An arginine on one of the target's helices stood out at this site: in the starting model it hydrogen-bonded to the binder's first helix and pressed against its second. The target was an Actinomycetota protein containing an aminotransferase class I/II large domain, and the binder was a 78-residue minibinder with three helices.

Target sequence: METISLARGVPAPECIPVEELADCARAAVQRDGTTVLSYGPVGGYQPLREWIAERHGVEPSRVLVTNGSLQGLAFLADRFAGARVVVEQPTYDRPLKLLAARGVDVTAVPMDDDGLDLDALAKALDAGPKPAFVYTIPTFQNPSGRTLGVERRKQLVEIARERDLLVLEDDPYGLVRFEGDRPPTLFELDGGEQVVYSSSFSKTIAPGLRVGYFVLPQALDAELEALAVSTYITPVLLGQATVFEFLRRGNFEPNLERVRELLRARRDAMIDALEQELPSATWSRPQGGYFVWLELPQEVGDAPGVAFVPGTDFGGAPNTVRLAFSYVSPDEIREGVRRLSAAVSARGEVAAAGPASRGYAT

Starting binder: MSDYDDEDEAELAYINSPEYLAAMREFFRLFDSGVPVGDGDEDDEQYGGLTESQIIRFSQYINAPQPEEASQFLRDLQ

Predicted starting complex, target first:
């Protein structure tokens, strides 16, 4: 019996526009091959930088293209080795591992249904030295699925300005929205003063191309200019030029709509299965992104035939689980949730919890 | 444990290796020193203690498959 993975936060094979990308890669080499196949410039492939800059309303010099967003995060962690950084609780585990390896003092701040708790943030900022930055995933948060509300976004930008505080906004999921209105990014509200915006084409085109980027604050002092230079790590232009060709052809928005439809169906399959199989648990109802955050009545153990990520890997409570709906088919999602339900029942803990255990909006 | 597959796990192990971390500490030590290192092209822009050409070459080394190459590159800058 093959194990069903609800652990992997990667796009399903059907989300990847393989044929279009193959043609784009060939065309990019044919059109610009001496640039594309040579050593990379600082900042990345210039036409891609210009495309990103126009989309964000900034000059191209403020755009740094990286070999995926993880590499950009690693460079920031290297730059601020030994400093203090504030993160959300729970949060994406890759930054936590990068920061820990570099001796960074990490302060985790809780969230509620409206995202990052700003009173708790203010207390954390007051309780120690000024952090090098605050790391936040404000839209379809990995792993919690929570989205920072519009009024809190405005307040967070105000806090950042008042305290001269750098905010790293990590936004890999914001374009993967199935319904509801898009909130403004922190970068948009900030006007490019205190916010570094991080995203990638991994969730919207293909992760294997390894194309992420930063959009830097408008006013840079010497330290921020040093940071900008220190985060540039891209000699590999082929993936970037392939992405640019895909964008130049006008393929991005139609592909994004196709990806949204595929993932909406998978989200629906998971929510329906959770309602049927785990009515005593609480779970998020995401309007986008890749994840459902599941809260069980007790700690979860191993579940035969289904893989998932324990919430403790992200700094969450022992009874929490991240379920990814992005990778496997809707039928595999239904069966995976059924297998999880069977494992929960086998522990003798699936007493009917109360009627209020059905889930909550994110 | 996270969003990664086997490739991502190998990347994480590489960028967290003791040799890679030592190379990055030395990179920022040189960068922060404010004194250019080595023989840059006369038209080459300066960024702290390193030239643009040296930053580009270092970026290429930190994308190398072996952490020791990044450490050796920084030692060779003298």
């Amino acid at each position: 019996m093959e194990t069903i993975s609800l652990a992997r936060g990667v796009p399903a094979p059907e989300c990847i526009p393989v044929e279009e990308l193959a043609d784009c890669a060939r065309a990019a080499v044919q059109r610009d091959g001496t640039t594309v196949l040579s050593y990379g410039p600082v900042g990345g492939y210039q036409p891609l930088r210009e495309w990103i800059a126009e989309r964000h309303g900034v000059e191209p010099s403020r755009v740094l293209v990286t070999n995926g967003s993880l590499q950009g995060l690693a460079f920031l962690a290297d730059r601020f080795a030994g400093a203090r950084v504030v993160v959300e609780q729970p949060t994406y585990d890759r930054p936590l591992k990068l920061l820990a390896a570099r001796g960074v003092d990490v302060t985790a701040v809780p969230m509620d249904d409206d995202g990052l708790d700003l009173d708790a943030l203010a207390k954390a900022l007051d309780a120690g030295p000024k952090p090098a930055f605050v790391y936040t995933i404000p839209t379809f948060q990995n792993p919690s699925g929570r989205t920072l509300g519009v009024e809190r976004r405005k307040q967070l930008v105000e806090i950042a300005r008042e305290r001269d505080l750098l905010v790293l906004e990590d936004d890999p999921y914001g374009l993967v929205r199935f319904e509801g209105d898009r909130p403004p990014t922190l970068f948009e509200l900030d006007g490019g003063e205190q916010v570094v915006y991080s995203s990638s084409f991994s969730k919207t085109i293909a992760p294997g191309l390894r194309v992420g980027y930063f959009v830097l604050p408008q006013a840079l002092d010497a330290e921020l200019e040093a940071l900008a230079v220190s985060t540039y790590i891209t000699p590999v232009l082929l993936g970037q030029a392939t992405v640019f060709e895909f964008l130049r052809r006008g393929n991005f928005e139609p592909n994004l709509e196709r990806v949204r439809e595929l993932l909406r169906a998978r989200r629906d399959a998971m929510i329906d299965a959770l309602e049927q199989e785990l009515p005593s648990a609480t779970w998020s109802r995401p309007q986008g992104g890749y994840f459902v955050w599941l809260e069980l009545p007790q700690e979860v153990g191993d579940a035969p035939g289904v893989a998932f990520v324990p919430g403790t890997d992200f700094g969450g409570a022992p009874n929490t689980v991240r379920l990814a709906f992005s990778y496997v088919s809707p039928d595999e999602i239904r069966e995976g949730v059924r297998r999880l339900s069977a494992a929960v029942s086998a522990r003798g803990e699936v007493a009917a919890a109360g009627p209020a255990s059905r889930g909550y909006a994110t | 444990m996270s969003d990664y597959d086997d490739e991502d796990e190998a990347e994480l192990a590489y960028i967290n290796s003791p040799e890679y971390l030592a190379a990055m500490r030395e990179f920022f030590r040189l960068f922060d020193s404010g004194v250019p290192v080595g023989d840059g092209d006369e038209d080459d822009e300066q960024y702290g203690g390193l030239t643009e050409s040296q930053i580009i070459r270092f970026s290429q080394y930190i994308n190398a498959p072996q952490p020791e190459e990044a450490s050796q590159f920084l030692r060779d800058l003298q």

Every structure and outcome here was computed, and none was tested in the laboratory. That arginine was the target's R102. Nearby, the binder's first helix lay along target R94, K97 and L98, its second crossed D78 and R79, and its third reached I233. Each design changed the template, meaning the best binder up to that point, and was compared with it.

The F27->R, N63->Q double mutant was predicted to bind less avidly than the template. Binder F27, in the second helix, had only grazed target S230, and binder N63, in the third, had only grazed T234. The variant could not be placed on the target with confidence, so its new contacts were unknown and neither change could be singled out.

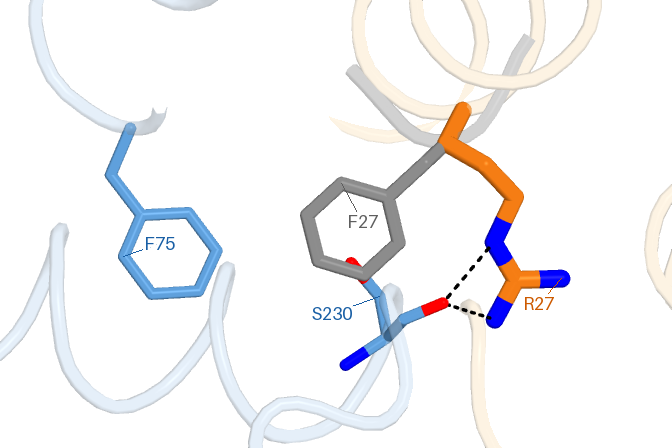
The F27->R change near target F75 and S230, with the old side chain gray, the new one orange and target residues blue, as in all the close-ups. Throughout, dashed lines are the polar contacts of just the one model drawn; a bond that most other predictions lack is treated as absent in the text.

What E11->V did to predicted binding was weaken it. Binder E11, in the first helix, had formed a salt bridge with target R210, and the variant had no reliable pose. Valine is short and uncharged, so losing that ion pair was the likely cost.

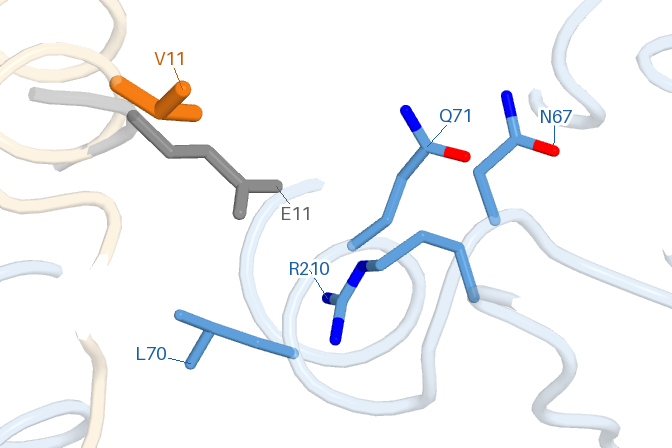
The E11->V change with target N67, L70, Q71 and R210.

When I62->V was introduced into the third helix, modelled binding weakened. Binder I62 had made no lasting contact with the target, yet removing a methyl group left the placement uncertain. The contacts did not explain this result.

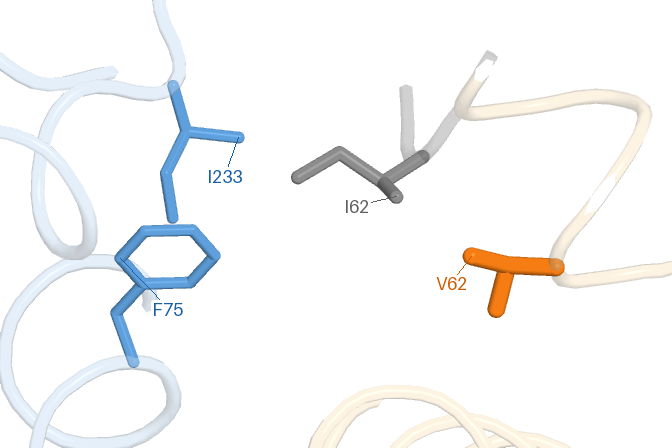
The I62->V change near target F75 and I233, with the variant laid onto the earlier pose.

For I15->F with L21->I, the model expected binding to rise. In the binder's first helix, I15 had rested on target L98. F15 instead lay against L70, Q71 and A74, while keeping the backbone hydrogen bond to R102. In the second helix, I21 retained the leucine's contact with R102 and added A101. Binder N16 also gained a hydrogen bond to the backbone of target K97. The larger ring plausibly covered nonpolar surface that isoleucine had missed, although this design could not divide the credit. Both changes entered the template.

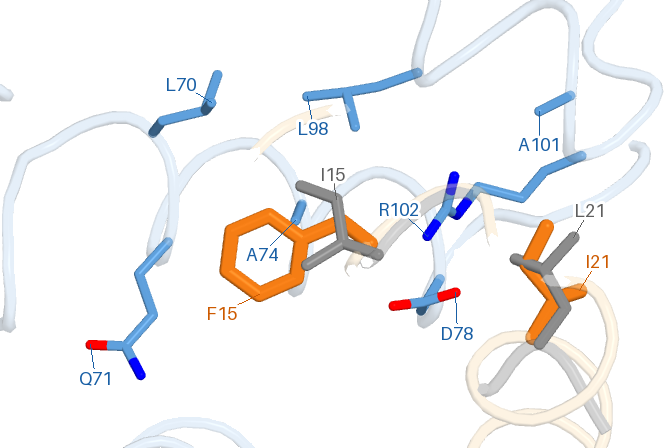
The I15->F and L21->I changes among target L70, Q71, A74, L98, A101 and R102.

Once the binder acquired E9->I, the predicted complex was far less stable. Binder E9, in the first helix, had paired with target R94, and with isoleucine no dependable pose emerged. A hydrocarbon side chain cannot balance an arginine's charge, which suggested that this salt bridge helped anchor the helix.

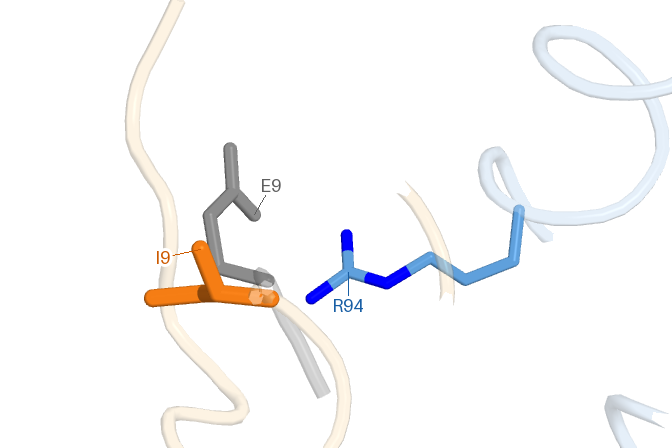
The E9->I change beside target R94.

The F31->Y mutant was expected to bind less tightly than the template. Binder F31, in the second helix, had sat on target A226, and tyrosine touched both A226 and E223. Binder M24 and F27 picked up further packing, but binder N63 lost a hydrogen bond to target Q71. That loss, or the cost of partly burying a hydroxyl, may have outweighed the extra contact.

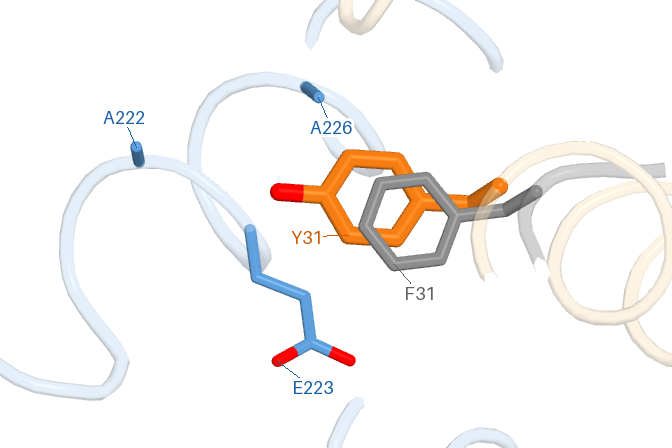
The F31->Y change with target A222, E223 and A226.

The computed effect of I55->T was to weaken binding. Binder I55, in the third helix, had leaned on target V229 and S230, whereas threonine held no consistent contact. The smaller, more polar side chain probably left the valine's nonpolar surface uncovered.

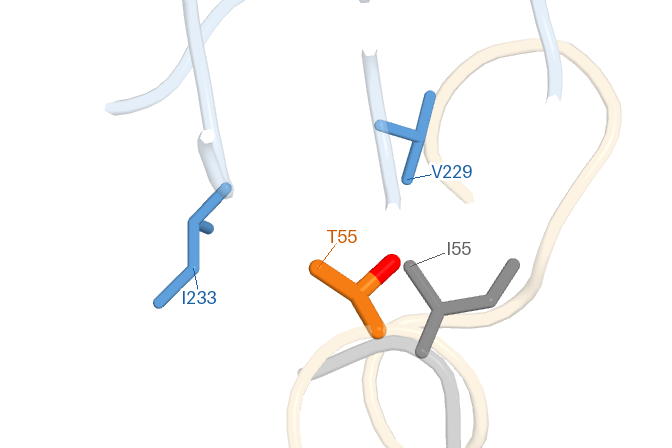
The I55->T change near target V229 and I233, with the old binder laid onto the new pose.

With Y20->R introduced, predicted binding stayed about the same. Binder Y20, in the second helix, had just brushed target D78 and R102. Arginine formed a salt bridge with D78 and rested against Y232, while binder N63 lost its hydrogen bond to target Q71. The new ion pair may have done little more than repay the cost of displacing water, and the template kept its tyrosine.

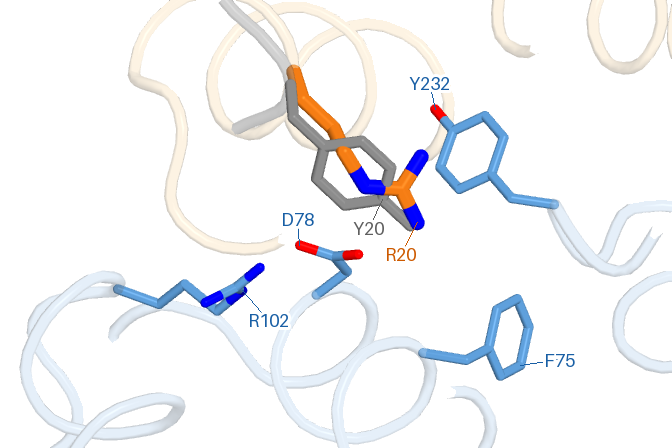
The Y20->R change with target F75, D78, R102 and Y232.

For L12->P with D32->S, the model expected binding to fall sharply. Binder L12 had nestled against target R94, K97 and L98, and binder D32 had made a salt bridge with R79, though it also lay near the like-charged E223. The variant had no trustworthy pose. Proline could have disrupted the first helix, and serine removed the second helix's charge partner for R79, but their effects could not be separated.

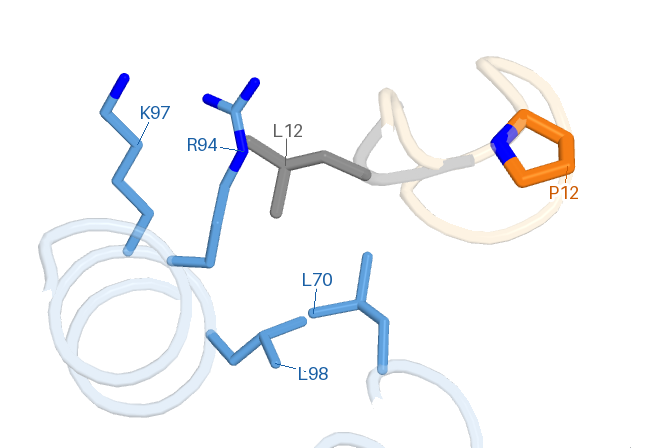
The L12->P change near target L70, R94, K97 and L98, with the variant laid onto the earlier pose.

When the binder acquired D8->E, the modelled complex became more stable. Binder D8, in the first helix, had scarcely reached target L70 and R94. Glutamate packed against L70, hydrogen-bonded to Y92 and formed a salt bridge with R94, so its extra methylene apparently brought the same charge within range. Binder M24 gained target I233 and binder F28 gained A226 and S230, while binder I55 left S230 and N63 lost its bond to Q71. E8 joined the template.

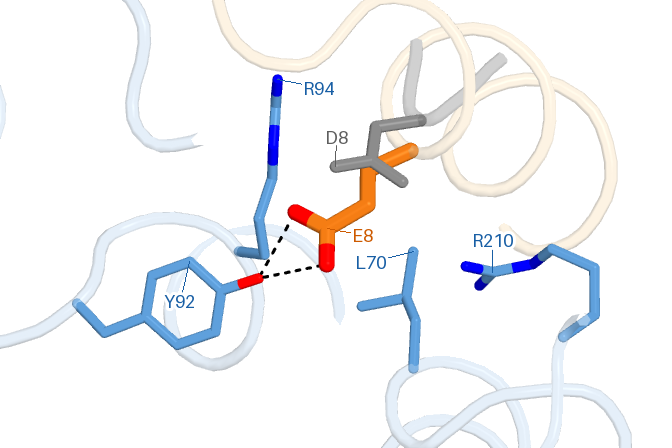
The D8->E change with target L70, Y92, R94 and R210.

The I62->P mutant was predicted to bind far less avidly than the template. By then binder I62 lay against target I233, a contact proline did not maintain. The binder shifted, gaining polar contacts through Y4 and E7 but losing the recently acquired packing of M24 and F28. Proline probably distorted the third helix. Since valine had also fared worse here, the full isoleucine side chain may have mattered too.

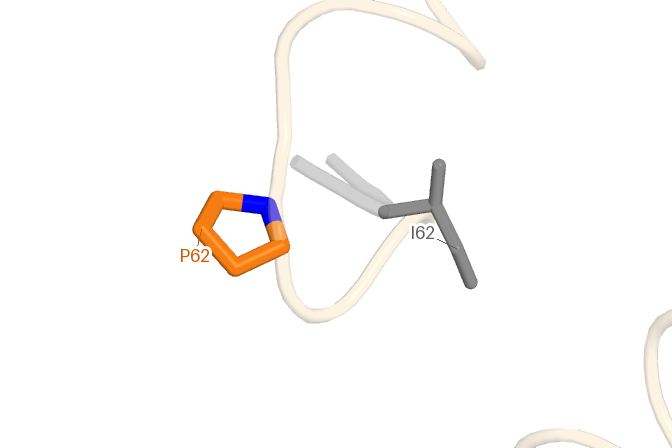
The I62->P change, with the old binder laid onto the new pose and no target residue close enough to draw.

What Y4->L with E52->D did to predicted binding was leave it much as it was. In the binder's first helix, Y4 had touched target R8 and V309, whereas leucine touched R94. In the third, E52 had lain against target V42 and Y232, and the shorter aspartate made no lasting contact. Binder I56 took up V42, while M24 and F28 lost some packing. These positions seemed tolerant, though opposing effects could have cancelled, and neither change was kept.

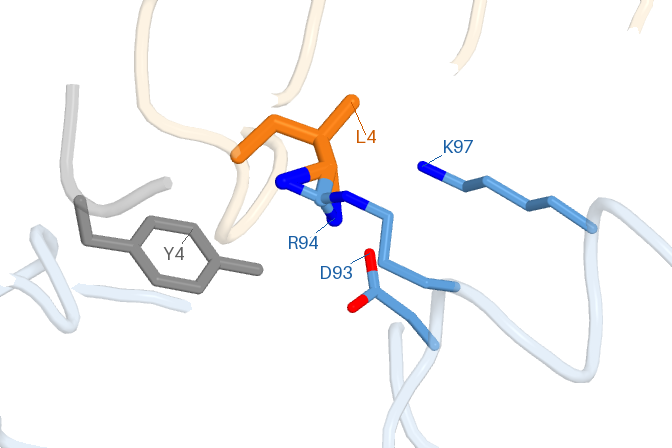
The Y4->L change near target D93, R94 and K97, with the old binder laid onto the new pose.

When F15->N was introduced, computed binding weakened. Asparagine kept target A74 and the backbone hydrogen bond to R102 but let go of L70 and Q71. The pose moved, and binder E11 bonded to the backbone of those residues, while binder N16, M24 and F28 lost packing. A small polar amide was evidently a poor substitute for the ring, supporting a role for F15 in the earlier paired gain.

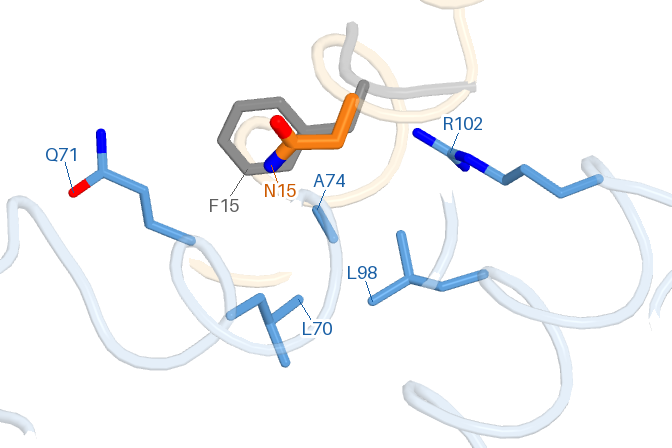
The F15->N change with target L70, Q71, A74, L98 and R102.

For S59->F, the model expected binding to rise. Binder S59, in the third helix, had touched target I233, and phenylalanine instead settled against F75 and S230. The binder shifted so that its F28 also met target F75, at the expense of the contacts of binder M24 with I233, F28 with S230 and F31 with E225. Burying the target's aromatic ring among nonpolar side chains probably more than paid for those losses. F59 was kept.

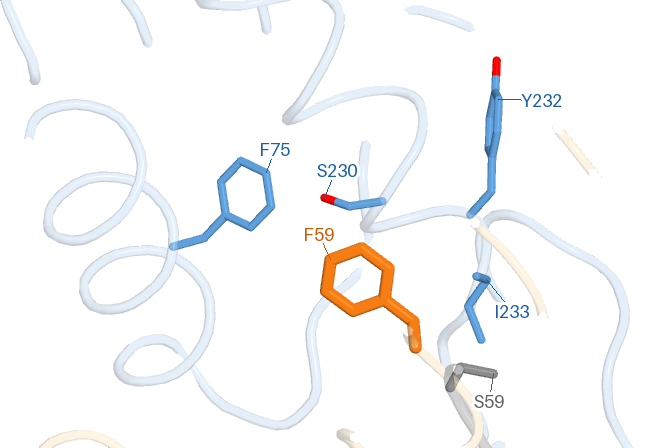
The S59->F change with target F75, S230, Y232 and I233.

That design was the best overall, carrying D8->E, I15->F, L21->I and S59->F. It had a confidently modelled interface and was predicted to bind far better than the starting binder.

Final binder: MSDYDDEEEAELAYFNSPEYIAAMREFFRLFDSGVPVGDGDEDDEQYGGLTESQIIRFFQYINAPQPEEASQFLRDLQ

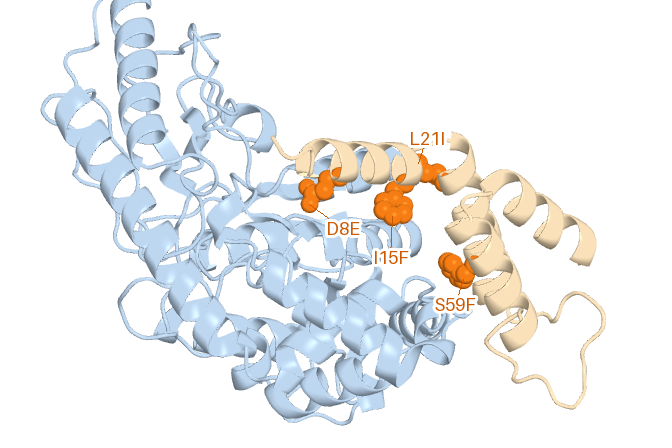
The final complex, with the target pale blue, the binder pale orange and the side chains that differ from the start as orange spheres.

The predictions favored a binder that met this target's arginines with acids: E9 for R94, E11 for R210 and, less certainly, D32 for R79. Glutamate was preferred to aspartate at binder position 8, although its contacts were not among the main ones in the final pose. Around target R102, the favored arrangement combined hydrogen bonds from binder N16 and the F15 backbone with packing from I21.

Elsewhere the models favored substantial nonpolar side chains. Binder F15 covered target L70, Q71 and A74, L12 covered K97 and L98, and M24, F28 and F59 gathered around F75. Binder F31 sat on target A226, Y47 and I55 on V229, and I56 on I233. The changes to avoid, by these predictions, were hydrophobic replacements for E9 or E11, small polar residues at 15 or 55, tyrosine at 31, valine at 62, and proline within the helices.